Client: A tryptophan sits in a loop of my target, egg-white cystatin, at the site my 63-residue minibinder faces. The target sequence is: MSFGWGLALFCYLSLWDLARTSNVLYLEKPNSTTRPGFPRPMNTNDPGVRRAARFGVYRYNNSSNDIFLFKESCITKAMVQVVRGLKYMLNVEIGRTVCDKRGHSNLDSCDFQKKKKLQQMFRCYFEVWTVPWLQRVQVLLALCH

The starting binder is: DKLIEKIKKATKEFFKFLEEMLENHEENGDDDDDEVMELFMEIFDSFMEDMYELMEEELEKQQ

Computed backbone of the complex, before any changes:
Amino acid sequence: MSFGWGLALFCYLSLWDLARTSNVLYLEKPNSTTRPGFPRPMNTNDPGVRRAARFGVYRYNNSSNDIFLFKESCITKAMVQVVRGLKYMLNVEIGRTVCDKRGHSNLDSCDFQKKKKLQQMFRCYFEVWTVPWLQRVQVLLALCH
Amino acid sequence: DKLIEKIKKATKEFFKFLEEMLENHEENGDDDDDEVMELFMEIFDSFMEDMYELMEEELEKQQ
């Protein structure tokens, strides 16, 4: 606990210093470390992972011709890579819901289809790039089978 | 003025994101602390690069 909070506090104080020394920073631009980090495993319960998966689902629904909306049912694997922001690489199972694509926008309230005739599941791979501190998100790749 | 507000907003969102990640890490309890620290430092570096870009952008506007 204290270790994680110490890191957060350290980052906050460093950012405060940045704001105070803006003139110096403009004179001596630090070397940019734009090298991508190595991809790392991530817990599938991570809130960032869950948000990224939902964006992949939005992308799938936007391009789908199905009558019903699909929703993530399980995130089976998650990787993250730091690349001027966060690139999430996700294996996600999505399933057809009872919500009509034309008339609904809130996927959280959509239950999965219960009738076997209407049930459909796809295994998807999503790559989603996010920059939480700038509220930017982009689905780089969405492949579903 | 505008720059300060952008930095404050970005800083707030950055710490909100970090707090979420740290809480999830504590709940799972199995992660290598060195690996988690490396990830957080990489994320911090990425955030700092974005803040430097915001500063450069505002300086260019003043010309």

Consultant: That is target Trp133, surrounded by Ala10, Glu13, Phe14, Ile43, Ser46, Phe47 and Asp50 from the binder's two helices. All structures and binding outcomes here are computed predictions, not measurements. Each step edits the parent sequence, the best binder so far.

Client: Take p.Met21Leu/p.Leu39Val/p.Phe44Arg. Met21 grazes target Asp46, Leu39 rests on target Arg40 and Val80, and Phe44 has no stable partner.

Consultant: Predicted binding is reduced. Leu21 meets target Met42 and Arg44 hydrogen-bonds to target Ser14, but the shorter Val39 loses Val80. Lost nonpolar contact may contribute, though the edits cannot be separated.

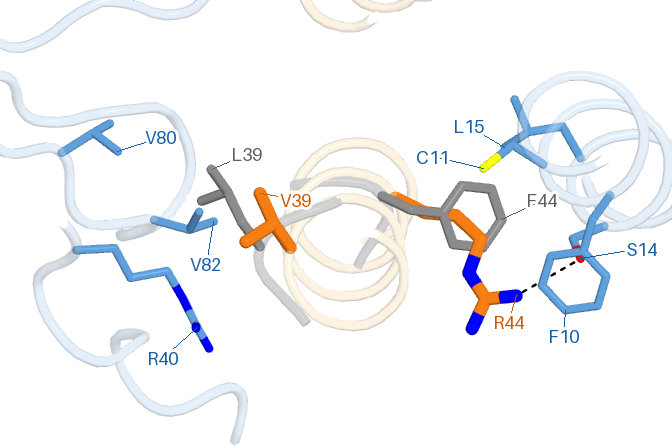
Binder p.Phe44Arg/p.Leu39Val, with old side chains gray, new ones orange, and target residues including Ser14, Arg40 and Val80 blue. These views use one predicted model apiece and draw its polar contacts as dashes; some don't hold up in repeat predictions, and the text doesn't count them.

Client: What about p.Leu3Asn/p.Phe14Lys/p.Glu35Arg? Leu3 has no lasting contact, Phe14 lies against Trp133, and Glu35 salt-bridges and hydrogen-bonds to target Arg40.

Consultant: Predicted binding is greatly reduced. No reliable placement emerges, so new contacts are unknown. Plausibly, lysine suits the tryptophan's surroundings poorly and Arg35 repels Arg40.

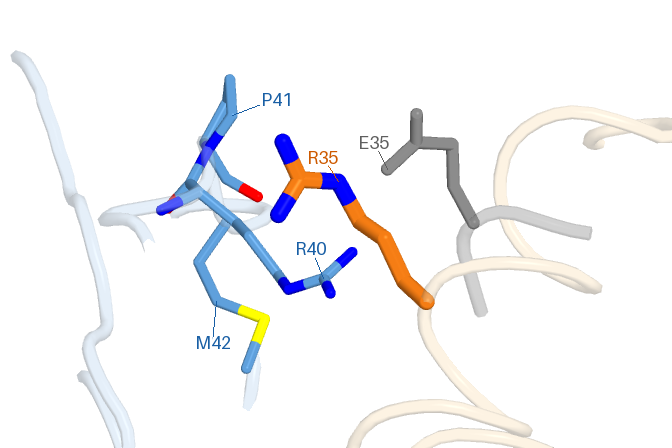
Binder p.Glu35Arg, overlaid on the earlier pose, with target Arg40, Pro41 and Met42.

Client: And p.Asp31Met? This residue, in the loop between the helices, holds nothing on the target.

Consultant: Predicted binding is improved, and this becomes the parent sequence. Met31 only brushes target Pro41, which explains little. Removing a charge from a very acidic loop may help.

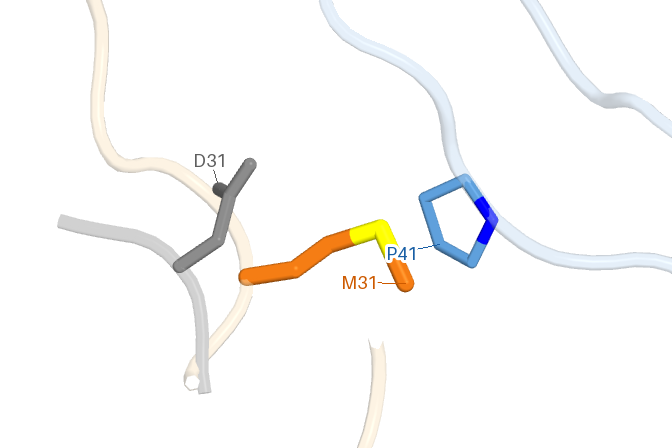
Binder p.Asp31Met beside target Pro41.

Client: How does p.Phe14Gln/p.Phe15Ile/p.Phe44Tyr fare? In the new parent sequence, these phenylalanines touch target Trp133, Ala8 with Tyr12, and Cys11, respectively.

Consultant: Here predicted binding is sharply reduced. Gln14 keeps Trp133, Ile15 keeps only Tyr12, and Tyr44 loses contact. The binder shifts, and its Asp50 leaves target Leu134. Polar glutamine may cover the tryptophan poorly, but is not tested alone.

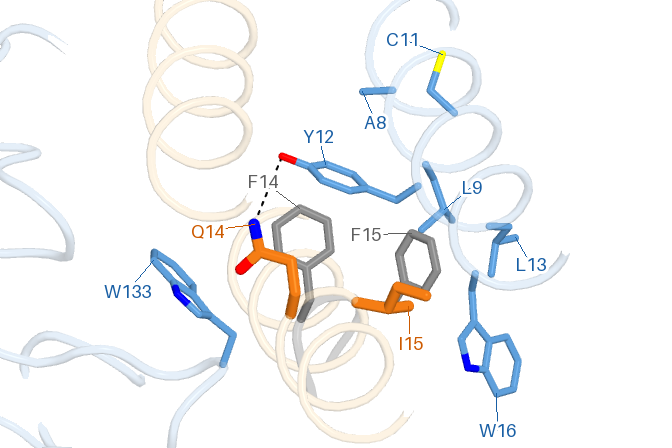
Binder p.Phe15Ile/p.Phe14Gln with target Ala8, Tyr12 and Trp133.

Client: Consider p.Ala10Ile/p.Met21Tyr/p.Glu56Asn. Ala10 touches Trp133, Met21 skims target Met42 and Asp46, and Glu56 pairs with target Lys29.

Consultant: The result is reduced predicted binding. On the target, Ile10 adds Leu134, Tyr21 rests on Met42, and Asn56 meets Tyr26 and Leu27. These gains may not offset the lost salt bridge and a shift that pulls binder Met37 and Phe44 off target Leu7 and Cys11.

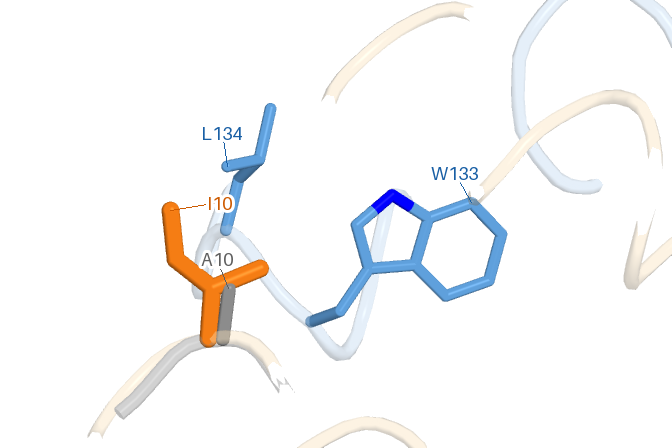
Binder p.Ala10Ile with target Trp133 and Leu134, the old binder overlaid on the new pose.

Client: What happens with p.Phe14Met/p.Tyr52Val/p.Leu59Tyr? Phe14 sits on Trp133, Tyr52 on target Pro30, and Leu59 has no partner.

Consultant: Predicted binding is essentially unchanged, so the parent sequence stays. Met14 still touches Trp133, while Val52 and Tyr59 make no lasting contact and the binder shifts. Methionine seems an adequate nonpolar substitute, and the Pro30 contact looks dispensable.

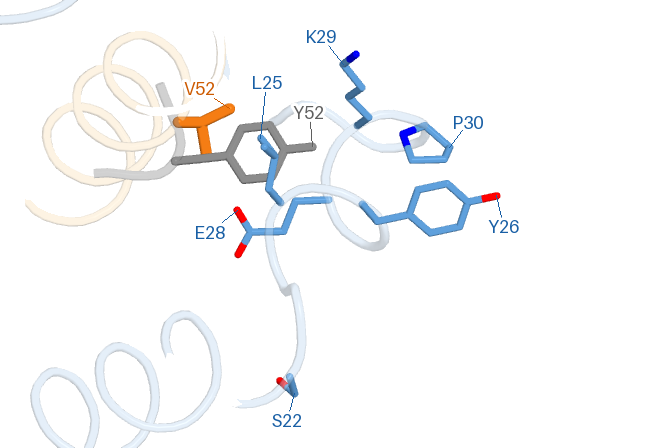
Binder p.Tyr52Val near target Tyr26, Lys29 and Pro30.

Client: Then p.Leu22Pro/p.Met37Arg/p.Asp50Glu? Leu22 grazes target Gly4 and Leu7, and Met37 touches target Phe3 and Leu7. Asp50 salt-bridges target Arg84, hydrogen-bonds to Trp133 and touches Leu134.

Consultant: Predicted binding is reduced by a wide margin. Pro22 and Arg37 lose contact, while Glu50 keeps Arg84 and Trp133 but not Leu134. Proline may disrupt the first helix, consistent with binder Ala10 and Asn24 also coming away from the target.

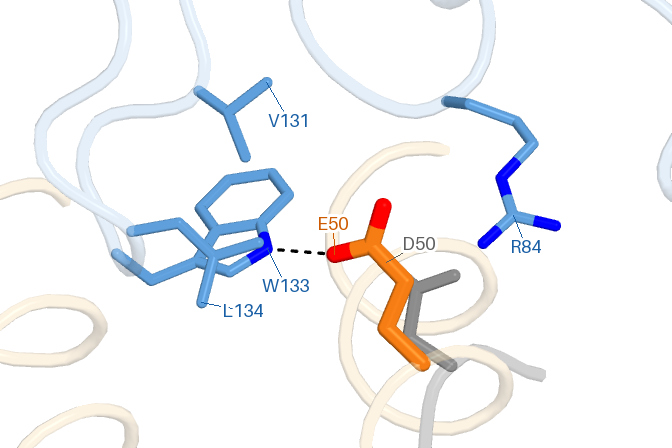
Binder p.Asp50Glu with target Arg84, Trp133 and Leu134.

Client: What of p.Met37Tyr/p.Leu39Glu/p.Phe47Tyr? The old residues lie against target Phe3 and Leu7, Arg40, and Trp133, respectively.

Consultant: Again, predicted binding is strongly reduced. Tyr37 loses contact, Glu39 salt-bridges Arg40, and Tyr47 stays on Trp133 as the binder shifts. Burying new polar groups may cost more than the salt bridge repays, though no single edit can be blamed.

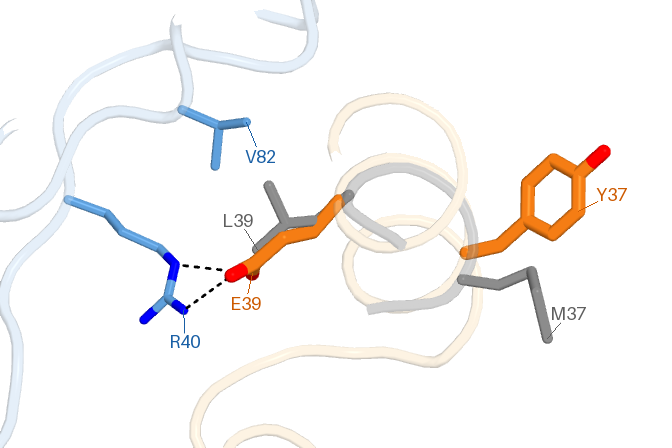
Binder p.Leu39Glu/p.Met37Tyr with target Arg40 and Val82, the old binder overlaid on the new pose.

Client: Suppose we take p.Phe14Leu/p.Phe15Asn/p.Glu49Ile. Phe14 contacts Trp133, Phe15 contacts target Ala8 and Tyr12, and Glu49 salt-bridges target Arg84.

Consultant: That leaves predicted binding about unchanged, and the edits are not kept. Leu14 holds Trp133, Asn15 just reaches target Leu9, and Ile49 lies on target Thr34 and Arg84. Apparently neither the ring at 15 nor the charge at 49 is essential.

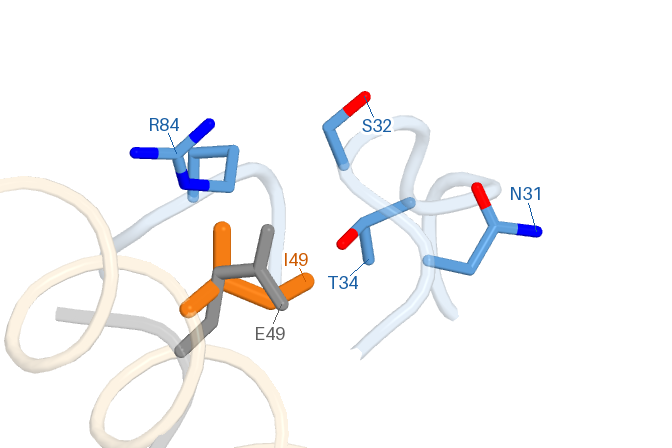
Binder p.Glu49Ile with target Thr34 and Arg84.

Client: And p.Phe14Met/p.Met48His/p.Glu49Asp? The original residues meet target Trp133, Leu15 and Arg84, respectively.

Consultant: Predicted binding is reduced. Met14 keeps Trp133, and Asp49 touches Arg84 without a salt bridge. In a shifted pose, His48 meets target Leu13, Trp16 and Asp17. Since Met14 and losing that bridge are tolerated in earlier steps, the more polar histidine is a reasonable suspect.

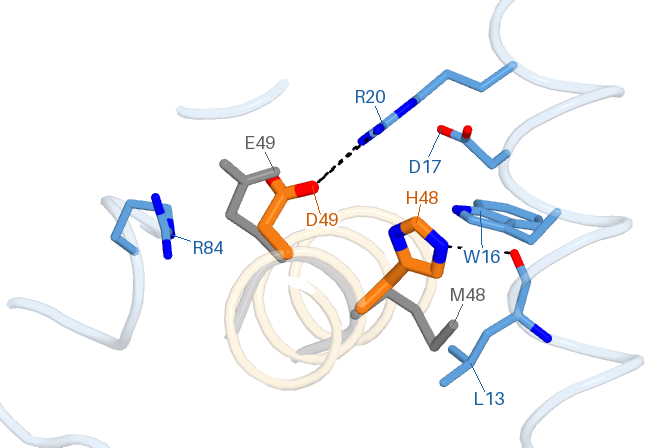
Binder p.Glu49Asp/p.Met48His with target Leu13, Trp16, Asp17 and Arg84, the old binder overlaid on the new pose.

Client: What does p.Asp50Lys do? Asp50 links target Arg84, Trp133 and Leu134.

Consultant: With this edit, predicted binding is reduced. Lys50 loses those partners, touches target Val131 and lies near the positive target Arg136, while the binder moves. An acid probably fits because it can both pair with arginine and accept the tryptophan's hydrogen bond.

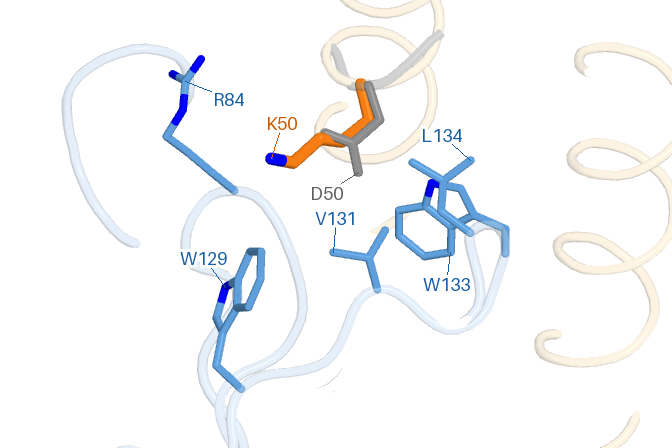
Binder p.Asp50Lys with target Arg84, Val131 and Trp133, the old binder overlaid on the new pose.

Client: How about p.Ala10Ser/p.Asn28Ser/p.Glu38Lys? Ala10 touches Trp133, Asn28 touches target Asn43, and Glu38 pairs with target Arg40.

Consultant: Predicted binding comes out reduced. The serines hydrogen-bond to the Trp133 backbone and Asn43, but Lys38 scarcely reaches Arg40, which pairs with binder Glu35 in a shifted pose. Reversing a charge beside that arginine may outweigh the new bonds.

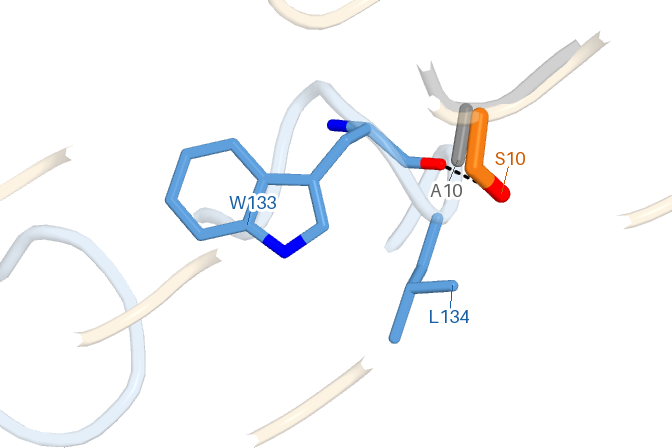
Binder p.Ala10Ser with target Trp133 and Leu134.

Client: Now p.Ser46Tyr? Ser46 nestles against Trp133 and hydrogen-bonds to the backbone of target Gly85.

Consultant: Predicted binding is heavily reduced. Tyr46 reaches instead to target Thr34, Val82, Val83 and Arg84, and binder Glu20 and Leu39 slip off target Pro47 and Arg40. The ring is probably too bulky for a spot where serine fits against the backbone.

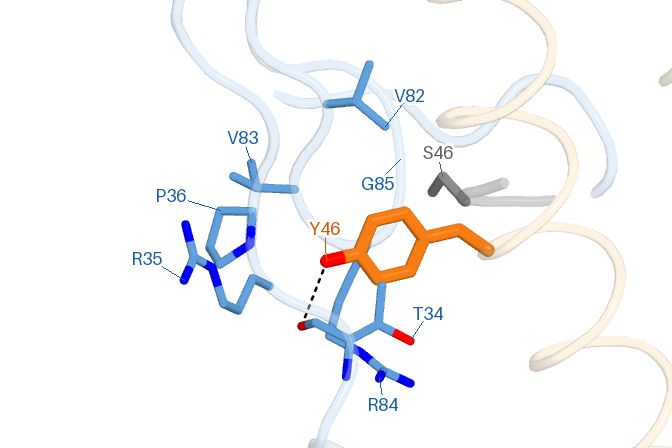
Binder p.Ser46Tyr with target Thr34, Val82, Arg84 and Gly85.

Client: And p.Phe47Leu, where the phenylalanine leans on Trp133?

Consultant: This single edit leaves predicted binding greatly reduced. Leu47 still touches Trp133 and adds target Leu15, so the contacts alone do not explain it. The shape of a flat, nonpolar ring may matter, which would also fit the earlier loss with Tyr47 and its added hydroxyl.

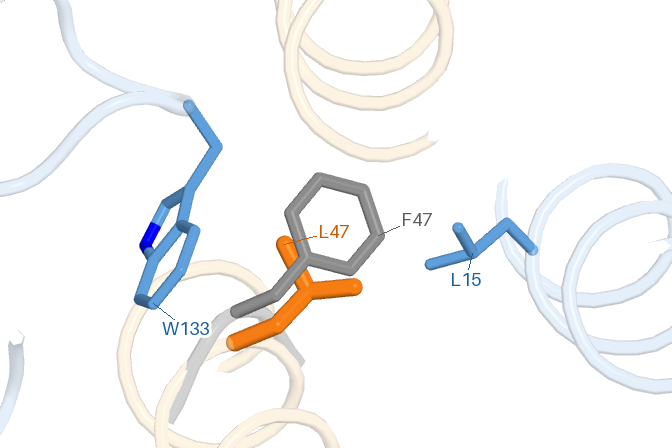
Binder p.Phe47Leu with target Leu15 and Trp133.

Client: What about p.His25Ile/p.Glu49Gln/p.Glu53Asp? His25 has no stable target contact, and both glutamates salt-bridge target Arg84.

Consultant: Predicted binding is improved, and these edits join the parent sequence. Ile25 finds no partner, Gln49 rests on Arg84, and Asp53 keeps its salt bridge. Fewer acids crowding one arginine might help, but the contacts show no clear gain and no edit is isolated.

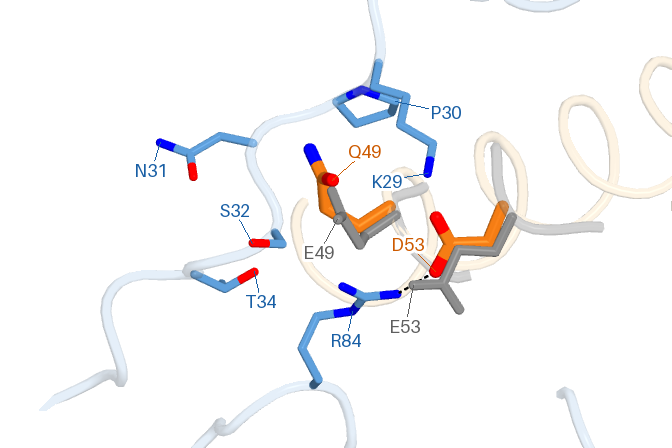
Binder p.Glu49Gln/p.Glu53Asp with target Lys29, Thr34 and Arg84.

Client: And p.Leu18Asp? Leu18, in the first helix, makes no lasting target contact.

Consultant: Predicted binding is reduced. Asp18 has no partner either, so target contacts offer no explanation. Aspartate favors helices less than leucine does and may disturb the binder's own packing.

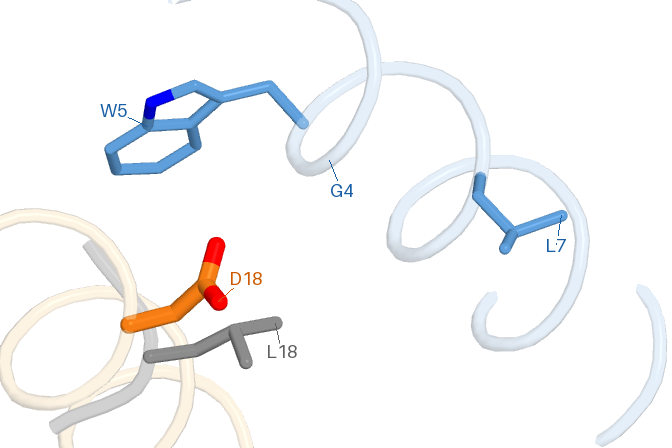
Binder p.Leu18Asp near target Gly4, Trp5 and Leu7.

Client: Which design comes out best overall?

Consultant: The one carrying p.His25Ile/p.Asp31Met/p.Glu49Gln/p.Glu53Asp, with a confidently modelled interface and improved predicted binding over the start: DKLIEKIKKATKEFFKFLEEMLENIEENGDMDDDEVMELFMEIFDSFMQDMYDLMEEELEKQQ

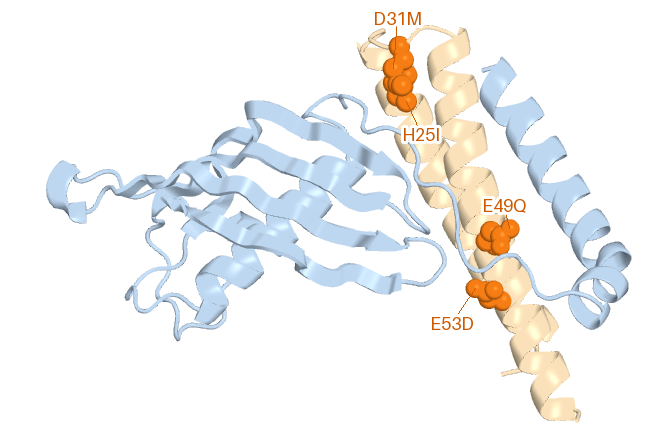
The final complex, with the target pale blue, the binder pale orange, and side chains that differ from the start as orange spheres.

Client: So what does this target want from a binder?

Consultant: The predictions favor a close fit around target Trp133: phenylalanine at binder position 47, a small serine at 46, and aspartate at 50 linking it to target Arg84. Position 14 seems to need a nonpolar side chain, though not necessarily a ring. Binder Phe17 and Ile43, never edited, cover target Leu86.

Around that center, the favored design pairs its Asp53, Glu42 and Glu20 with target Arg84, Arg40 and Arg51, while position 49 can be neutral and loop position 31 does better as methionine than aspartate. The predictions disfavor bulk at 46, leucine at 47, lysine at 50 and aspartate at 18. Less certainly, since they come in combinations, they also argue against positive charges facing Arg40 and proline within a helix.